# Minibinder variants against Alcaligenes FlhE

The target was flagellar protein FlhE from Alcaligenes.

Target sequence: MKIRFSIASITFIIIQFFSLTSPAYAAASFWTGLQTIKLTSLGMHQFSYNPIQLGHTIPAGAKIHRIEAHMEGDQIDRIASQTYVCWNGTTQCVQMYGKHLTTRFFNDFDASKPIYVVVRVDNFGGLYPPAFSPTSVTVYYTY

Starting binder: MEITVTIRASSPEEALRILRELFDDFRRENGPDVYVFASNRSGPDDRLSEDAPVEVRAVFSRPDQ

A model of the two together, with the target as the first chain:
């Protein structure tokens, strides 16, 4: 695979932002995962965001400070569905309304554990499956 | 197949914006089954980088099928 040389946007962002409120800046550590979720049928779908799969080790004792999730694309707007963001399995969840979630519900939980995006599709709204949504999860943590 | 990219940005929010743009490009080139995971650097070196732009290491993956 090749990445286009037009990734000039990487060099675009050299302007350094250093906040003089740096004591809180240590809490700005984070990991993120981005994948296109694929909704093939009615019913439950589960998508795992596991930071260990990157070969990245979250520091021991890292605690969640905030989680953000974003769903993109127009297809998800046409679907009748219910979306949840869950910590380390599917039993501790927060419902995501719309295409954006910011939550402190998991604060102080272990930041090294996987996050799951769970989608229950009730109706495809006339779309012929599958439906796709690029979906990101970002875990901000302290340690 | 994996490709590693380093992103330097003025804030975590800006790094995530750049990452999403790169992900969209990667998906257009390689199909919908691609994914990316990324983090800022962590561990002892994080203290030394707190006075500098955020640096994010991103791993872009494509299934080989």
């Amino acid at each position: 695979m090749k990445i286009r040389f037009s990734i000039a946007s990487i060099t675009f962002i050299i302007i350094q932002f250093f906040s003089l409120t740096s004591p809180a800046y240590a809490a700005a550590s984070f990991w993120t995962g981005l994948q296109t979720i694929k909704l093939t049928s009615l019913g439950m779908h589960q998508f795992s965001y596991n930071p260990i799969q990157l070969g990245h080790t979250i520091p021991a004792g890292a605690k969640i400070h905030r989680i953000e999730a974003h769903m993109e694309g127009d297809q998800i707007d046409r679907i009748a569905s219910q979306t949840y963001v869950c910590w380390n399995g599917t039993t501790q969840c927060v419902q995501m309304y719309g295409k954006h979630l910011t939550t402190r519900f998991f604060n102080d939980f272990d930041a090294s554990k996987p996050i799951y995006v769970v989608v229950r599709v009730d109706n495809f709204g006339g779309l012929y499956p599958p439906a796709f949504s690029p979906t990101s999860v970002t875990v901000y943590y302290t340690y | 197949m994996e490709i590693t990219v380093t992103i330097r940005a003025s804030s975590p929010e800006e790094a995530l914006r750049i990452l999403r743009e790169l992900f969209d490009d990667f998906r257009r080139e390689n199909g919908p089954d691609v994914y990316v995971f990324a983090s800022n650097r962590s561990g002892p070196d994080d203290r030394l980088s707190e006075d500098a732009p955020v640096e994010v290491r991103a791993v872009f993956s494509r299934p080989d099928q």

All structures and binding effects here were computed rather than measured, and they may be mistaken.

## The binder's second strand

The first variant, S39Q with N40S, was predicted to enhance affinity and became the running best. The binder shifted, and its residue 39 traded the target's W31 and H56 for L54 and T57, hydrogen-bonding to T57 and Y141. Binder S40 kept the backbone pairing with target F30 and added hydrogen bonds to S29 and the F30 backbone. Either polar edit could have accounted for the gain.

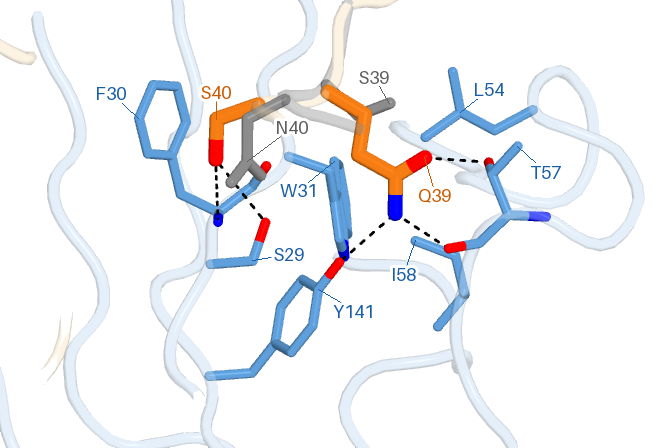
S39Q and N40S near target S29, F30, T57 and Y141, with old side chains gray, new ones orange and target residues blue. These views use one predicted model apiece and draw its polar contacts as dashes; the text follows the consensus of the predictions, so the two can differ.

With V36F and Q39I in place, the binder was expected to bind much more loosely. Its F36 preserved the pairing with target L34, but I39 lay against target W31, H56 and I58 without glutamine's hydrogen bonds, a plausible cost. The binder's first helix also lost contacts with target L34 and Q35.

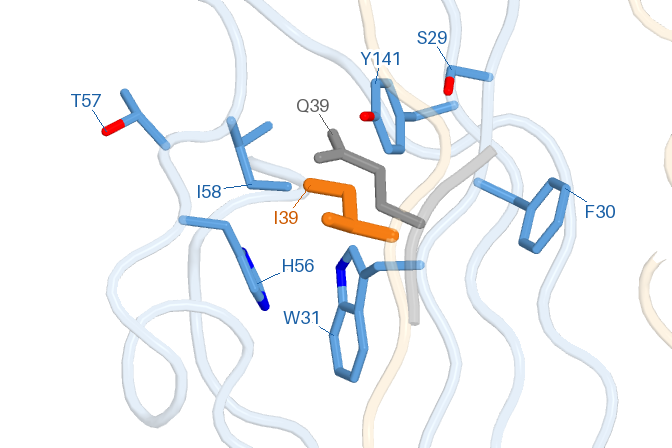
Q39I among target W31, H56, T57 and Y141.

## The first helix and surrounding positions

Engineered into the running best, P12A, R20Q, Y35L and E50R loosened predicted binding. Binder R20 had formed a salt bridge with target E72 and a hydrogen bond to S136, whereas neutral Q20 only grazed target L34 and P134. Binder R50 also brought positive charge near target R66. Both changes looked unfavorable, while binder A12 and L35 kept their predecessors' partners.

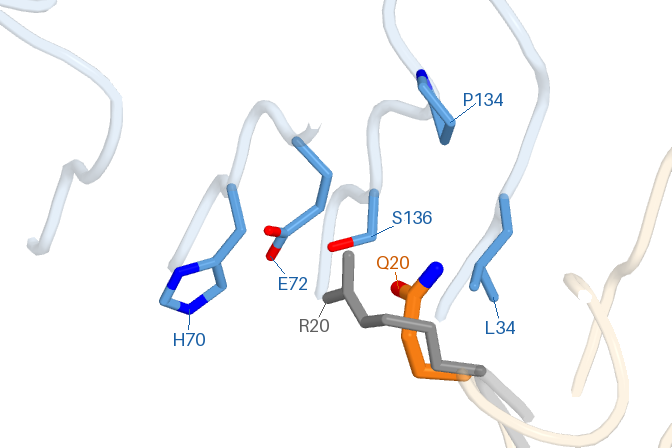
R20Q beside target L34, E72, P134 and S136.

L19E, Y35F and D46N, compared with the running best, produced far looser computed binding, with no reliable placement on the target. Binder L19 had brushed target T32 and L34, Y35 had rested against Q35, and D46 had skimmed A28. A charge replacing the helix's leucine may have been costly, but these modest contacts did not explain the result.

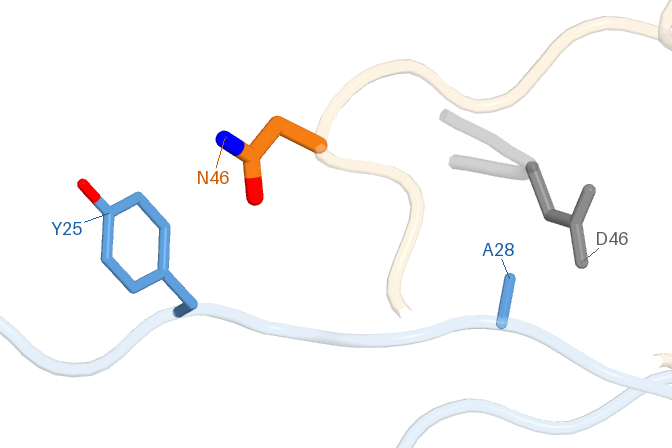
D46N near target Y25 and A28, with the variant laid onto the earlier pose.

The R20I, R27L, R47E and E50A variant was classed as strongly affinity-reducing in the prediction, and its position was again uncertain. Aliphatic side chains could supply neither binder R20's salt bridge to target E72 nor R27's hydrogen bond to target T36. Binder residues 47 and 50 had made little contact, so suspicion fell on the first helix.

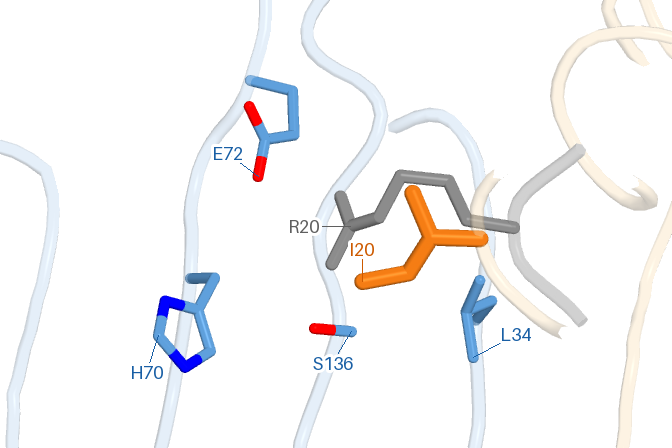
R20I with target L34, H70, E72 and S136.

## The strand pairing and its flanks

Once Q39D and E50D were introduced, the modelled binder held the target more loosely. Its shorter D39 sat by target W31 and H56, apparently unable to replace glutamine's bonds to T57 and Y141, and neighboring S40 lost hydrogen bonds too. Binder residue 50 had no lasting contact in either form.

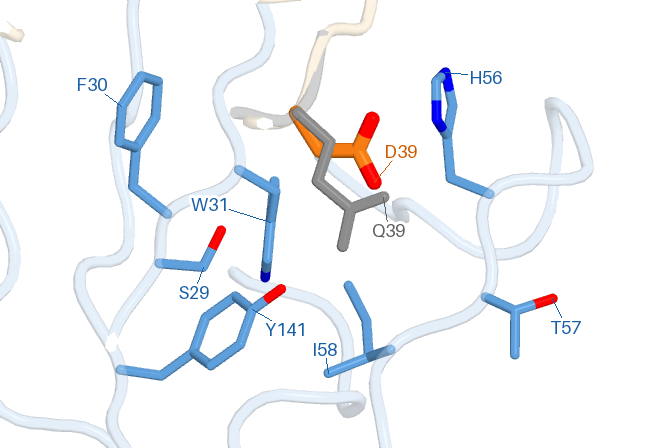
Q39D among target W31, H56, T57 and Y141.

Built into the running best, P12V and A38E sharply weakened predicted binding, leaving no dependable pose. Binder P12 had touched target F30, and A38 had paired with target T32 through its backbone. A long, charged side chain may not have fitted within that strand pairing, though the edits were not separated.

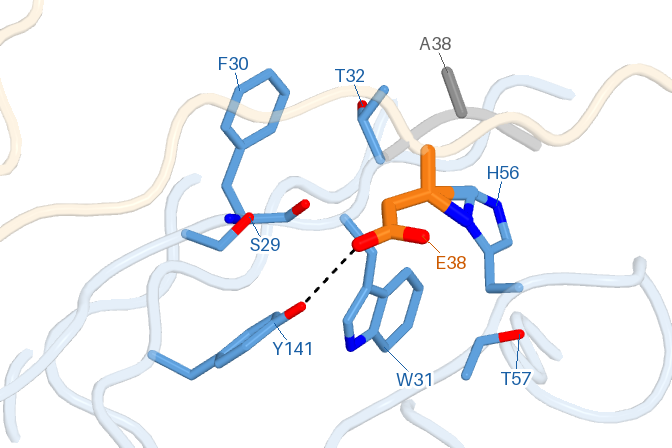
A38E near target W31, T32 and H56.

F23Y and F37L gave tighter predicted binding than the running best, and both were carried forward. Binder Y23 retained the ring's contacts with target L34 and Q35 while adding hydrogen bonds to T36, as its new hydroxyl allowed. The smaller L37 gave up target W31, G33 and Y49, stayed against N50, Q53 and L54, and gained a backbone hydrogen bond to H56.

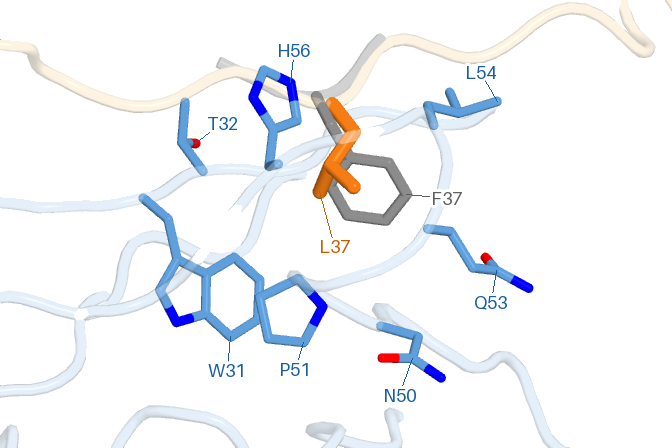
F37L beside target W31, N50, Q53, L54 and H56.

The prediction for R27K with Q39S was reduced affinity. The binder shifted, and its K27 still bonded to target T36 but lost P134. Binder S39 touched target W31 instead of bonding to T57 and Y141, again suggesting that glutamine's reach mattered.

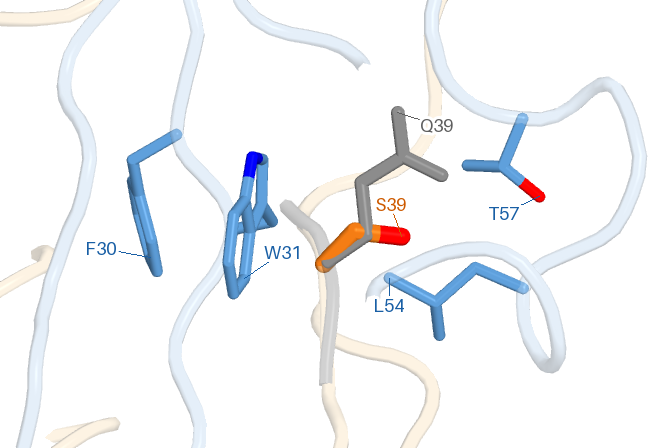
Q39S near target W31, L54 and T57, with the old binder laid onto the new pose.

## The two helices

After R20K and V56Q, the binder was modelled as binding far more loosely. Its K20 kept the salt bridge to target E72 but left L34. Binder Q56 placed a polar amide against target F30, and binder L16 lost both F30 and T32. Disturbed hydrophobic packing was a likely cause, since the charge pair survived.

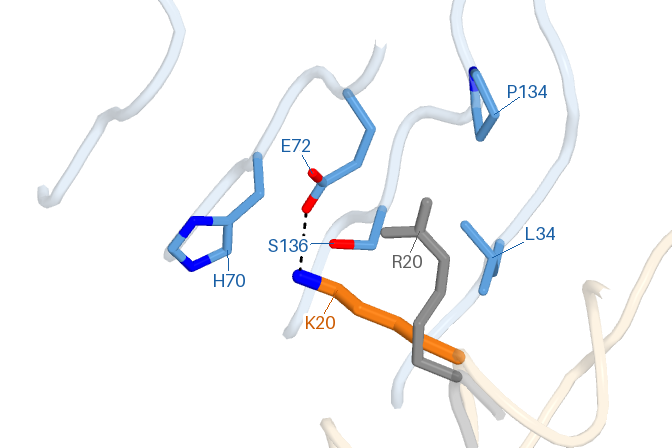
R20K beside target L34, E72 and P134.

Added to the running best, E2R, R41K and R47I tightened computed binding and were kept. Binder residue 47 moved from target Y25 to F30 and Y140, aromatic partners well suited to isoleucine. Next door, binder L48 gained target H65 and a backbone hydrogen bond to R66. Binder R2 still touched target L54, and K41 only grazed A28 and S29, so improved seating of the second helix seemed the likeliest explanation.

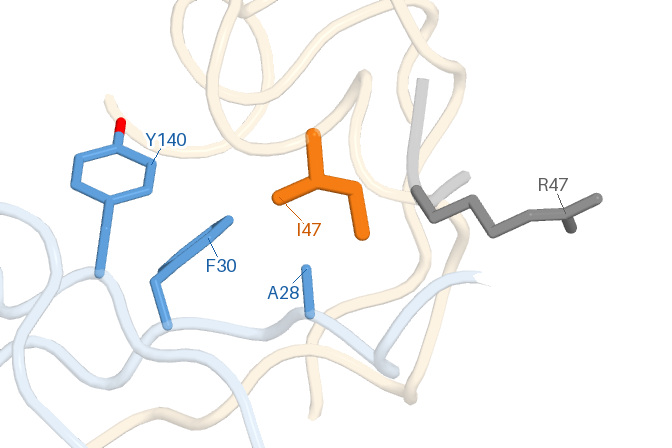
R47I with target A28, F30 and Y140, with the old binder laid onto the new pose.

Relative to the running best, A38Q, S40L and L48W yielded much looser predicted binding and no trustworthy docking. All three added bulk at the interface: binder A38 and S40 had paired with the target strand, and L48 had nestled among target A28, H65, Y140 and T142. Crowding was plausible at any of them.

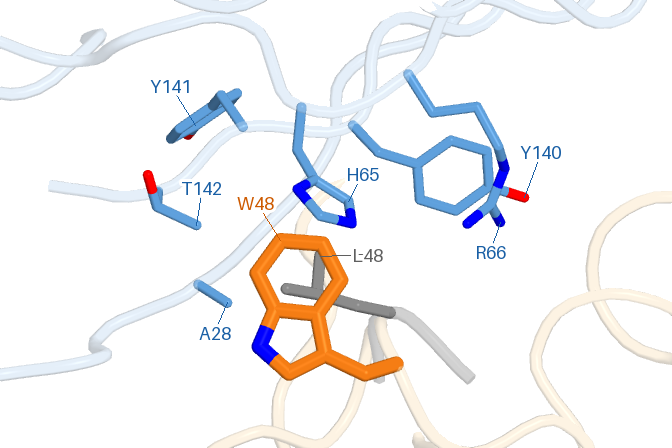
L48W among target A28, H65, Y140 and T142.

## The sheet and adjoining segments

R2V with Q39L was computed to be strongly affinity-reducing. Binder V2 lost contact with target L54, while L39 lay against target W31 and H56 without bonding to T57 or Y141. As with isoleucine, hydrophobic contact seemed a poor substitute for the amide.

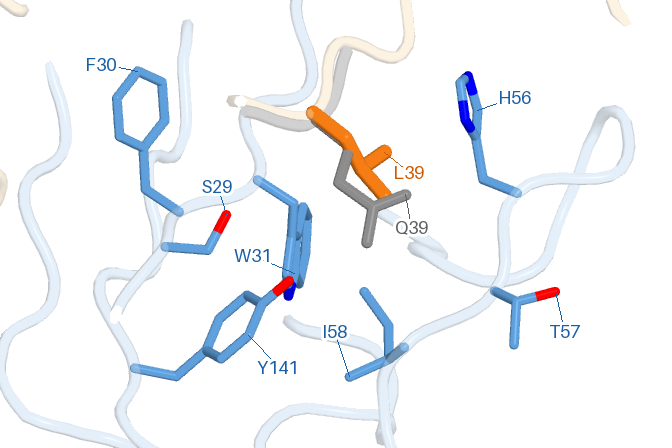
Q39L among target W31, H56, T57 and Y141.

Carrying R2H, A38K and S42P, the binder was expected to bind far more loosely, and it could not be placed with confidence. Proline removed the hydroxyl of binder S42, which had hydrogen-bonded to target Y143, and residue 2 had touched target L54. Lysine was another long replacement for binder A38, consistent with limited room opposite target T32.

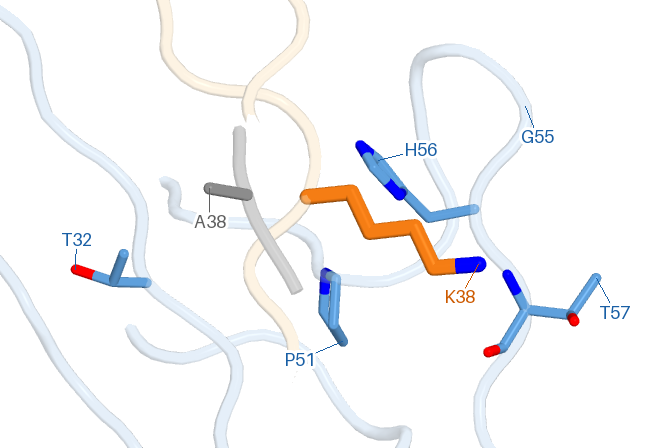
A38K near target T32, H56 and T57, with the variant laid onto the earlier pose.

Introduced into the running best, P12A, V36L, D45E and S49D strengthened predicted binding and were retained. Binder A12 touched target Y140 as well as F30, L36 maintained its pairing with L34, and the longer E45 settled against A26. Binder D49 made no persistent contact, while L16 gained target T138. P12A had also appeared in a weaker variant, so it could not take the credit alone.

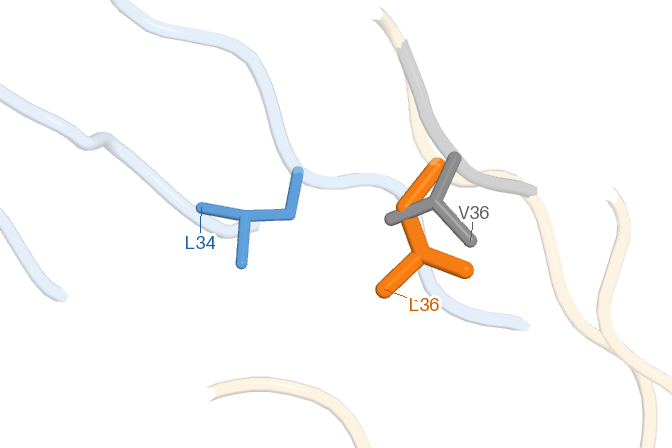
V36L against target L34.

S40L and V59I, set against the running best, gave looser modelled binding. Binder L40 kept the backbone pairing with target F30 but lost serine's additional hydrogen bonds, probably the main cost, since I59 only brushed target Q53 and L54. Binder L48 and E50 also lost their bonds to target R66.

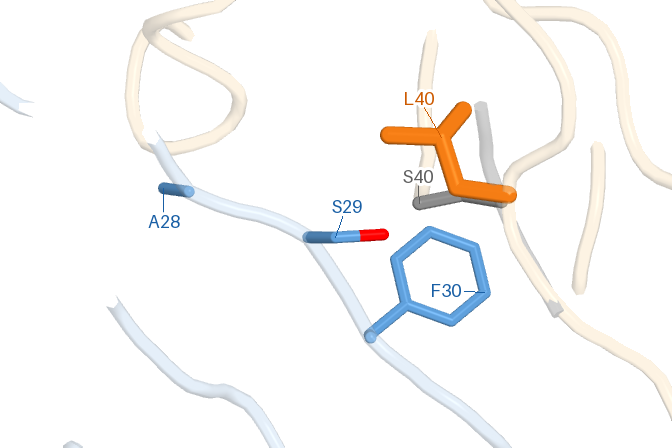
S40L beside target A28, S29 and F30.

## The complete interface

The best design overall combined E2R, P12A, F23Y, V36L, F37L, S39Q, N40S, R41K, D45E, R47I and S49D. It was predicted to bind far better than the starting binder, with a confidently modelled interface.

Final binder: MRITVTIRASSAEEALRILRELYDDFRRENGPDVYLLAQSKSGPEDILDEDAPVEVRAVFSRPDQ

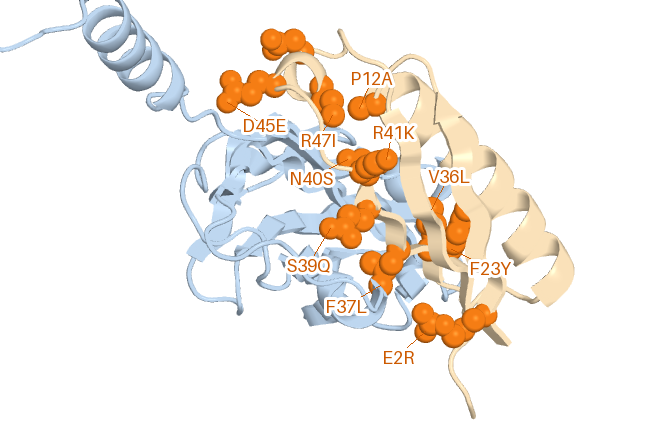
The final complex, with the target pale blue, the binder pale orange and side chains that differ from the start as orange spheres.

The predictions favored a binder strand pairing through residues 36, 38 and 40 with target L34, T32 and F30, extended by binder G43 against target A28. Along it, they favored leucines at 36 and 37, small alanine at 38, glutamine at 39 to reach target Y141, and serines at 40 and 42 to bond with target S29 and Y143.

Around target F30 and Y140, they favored nonpolar side chains at binder positions 12, 16, 47, 48 and 56. Polar anchors flanked these: binder R20 with target E72, Y23 and R27 with T36, and E50 with R66.

Because edits always came in groups, individual preferences remain inferences. The predictions argued against long side chains at binder 38, short or hydrophobic replacements for Q39, leucine at 40, replacing R20, a polar residue at 56, and positive charge facing target R66.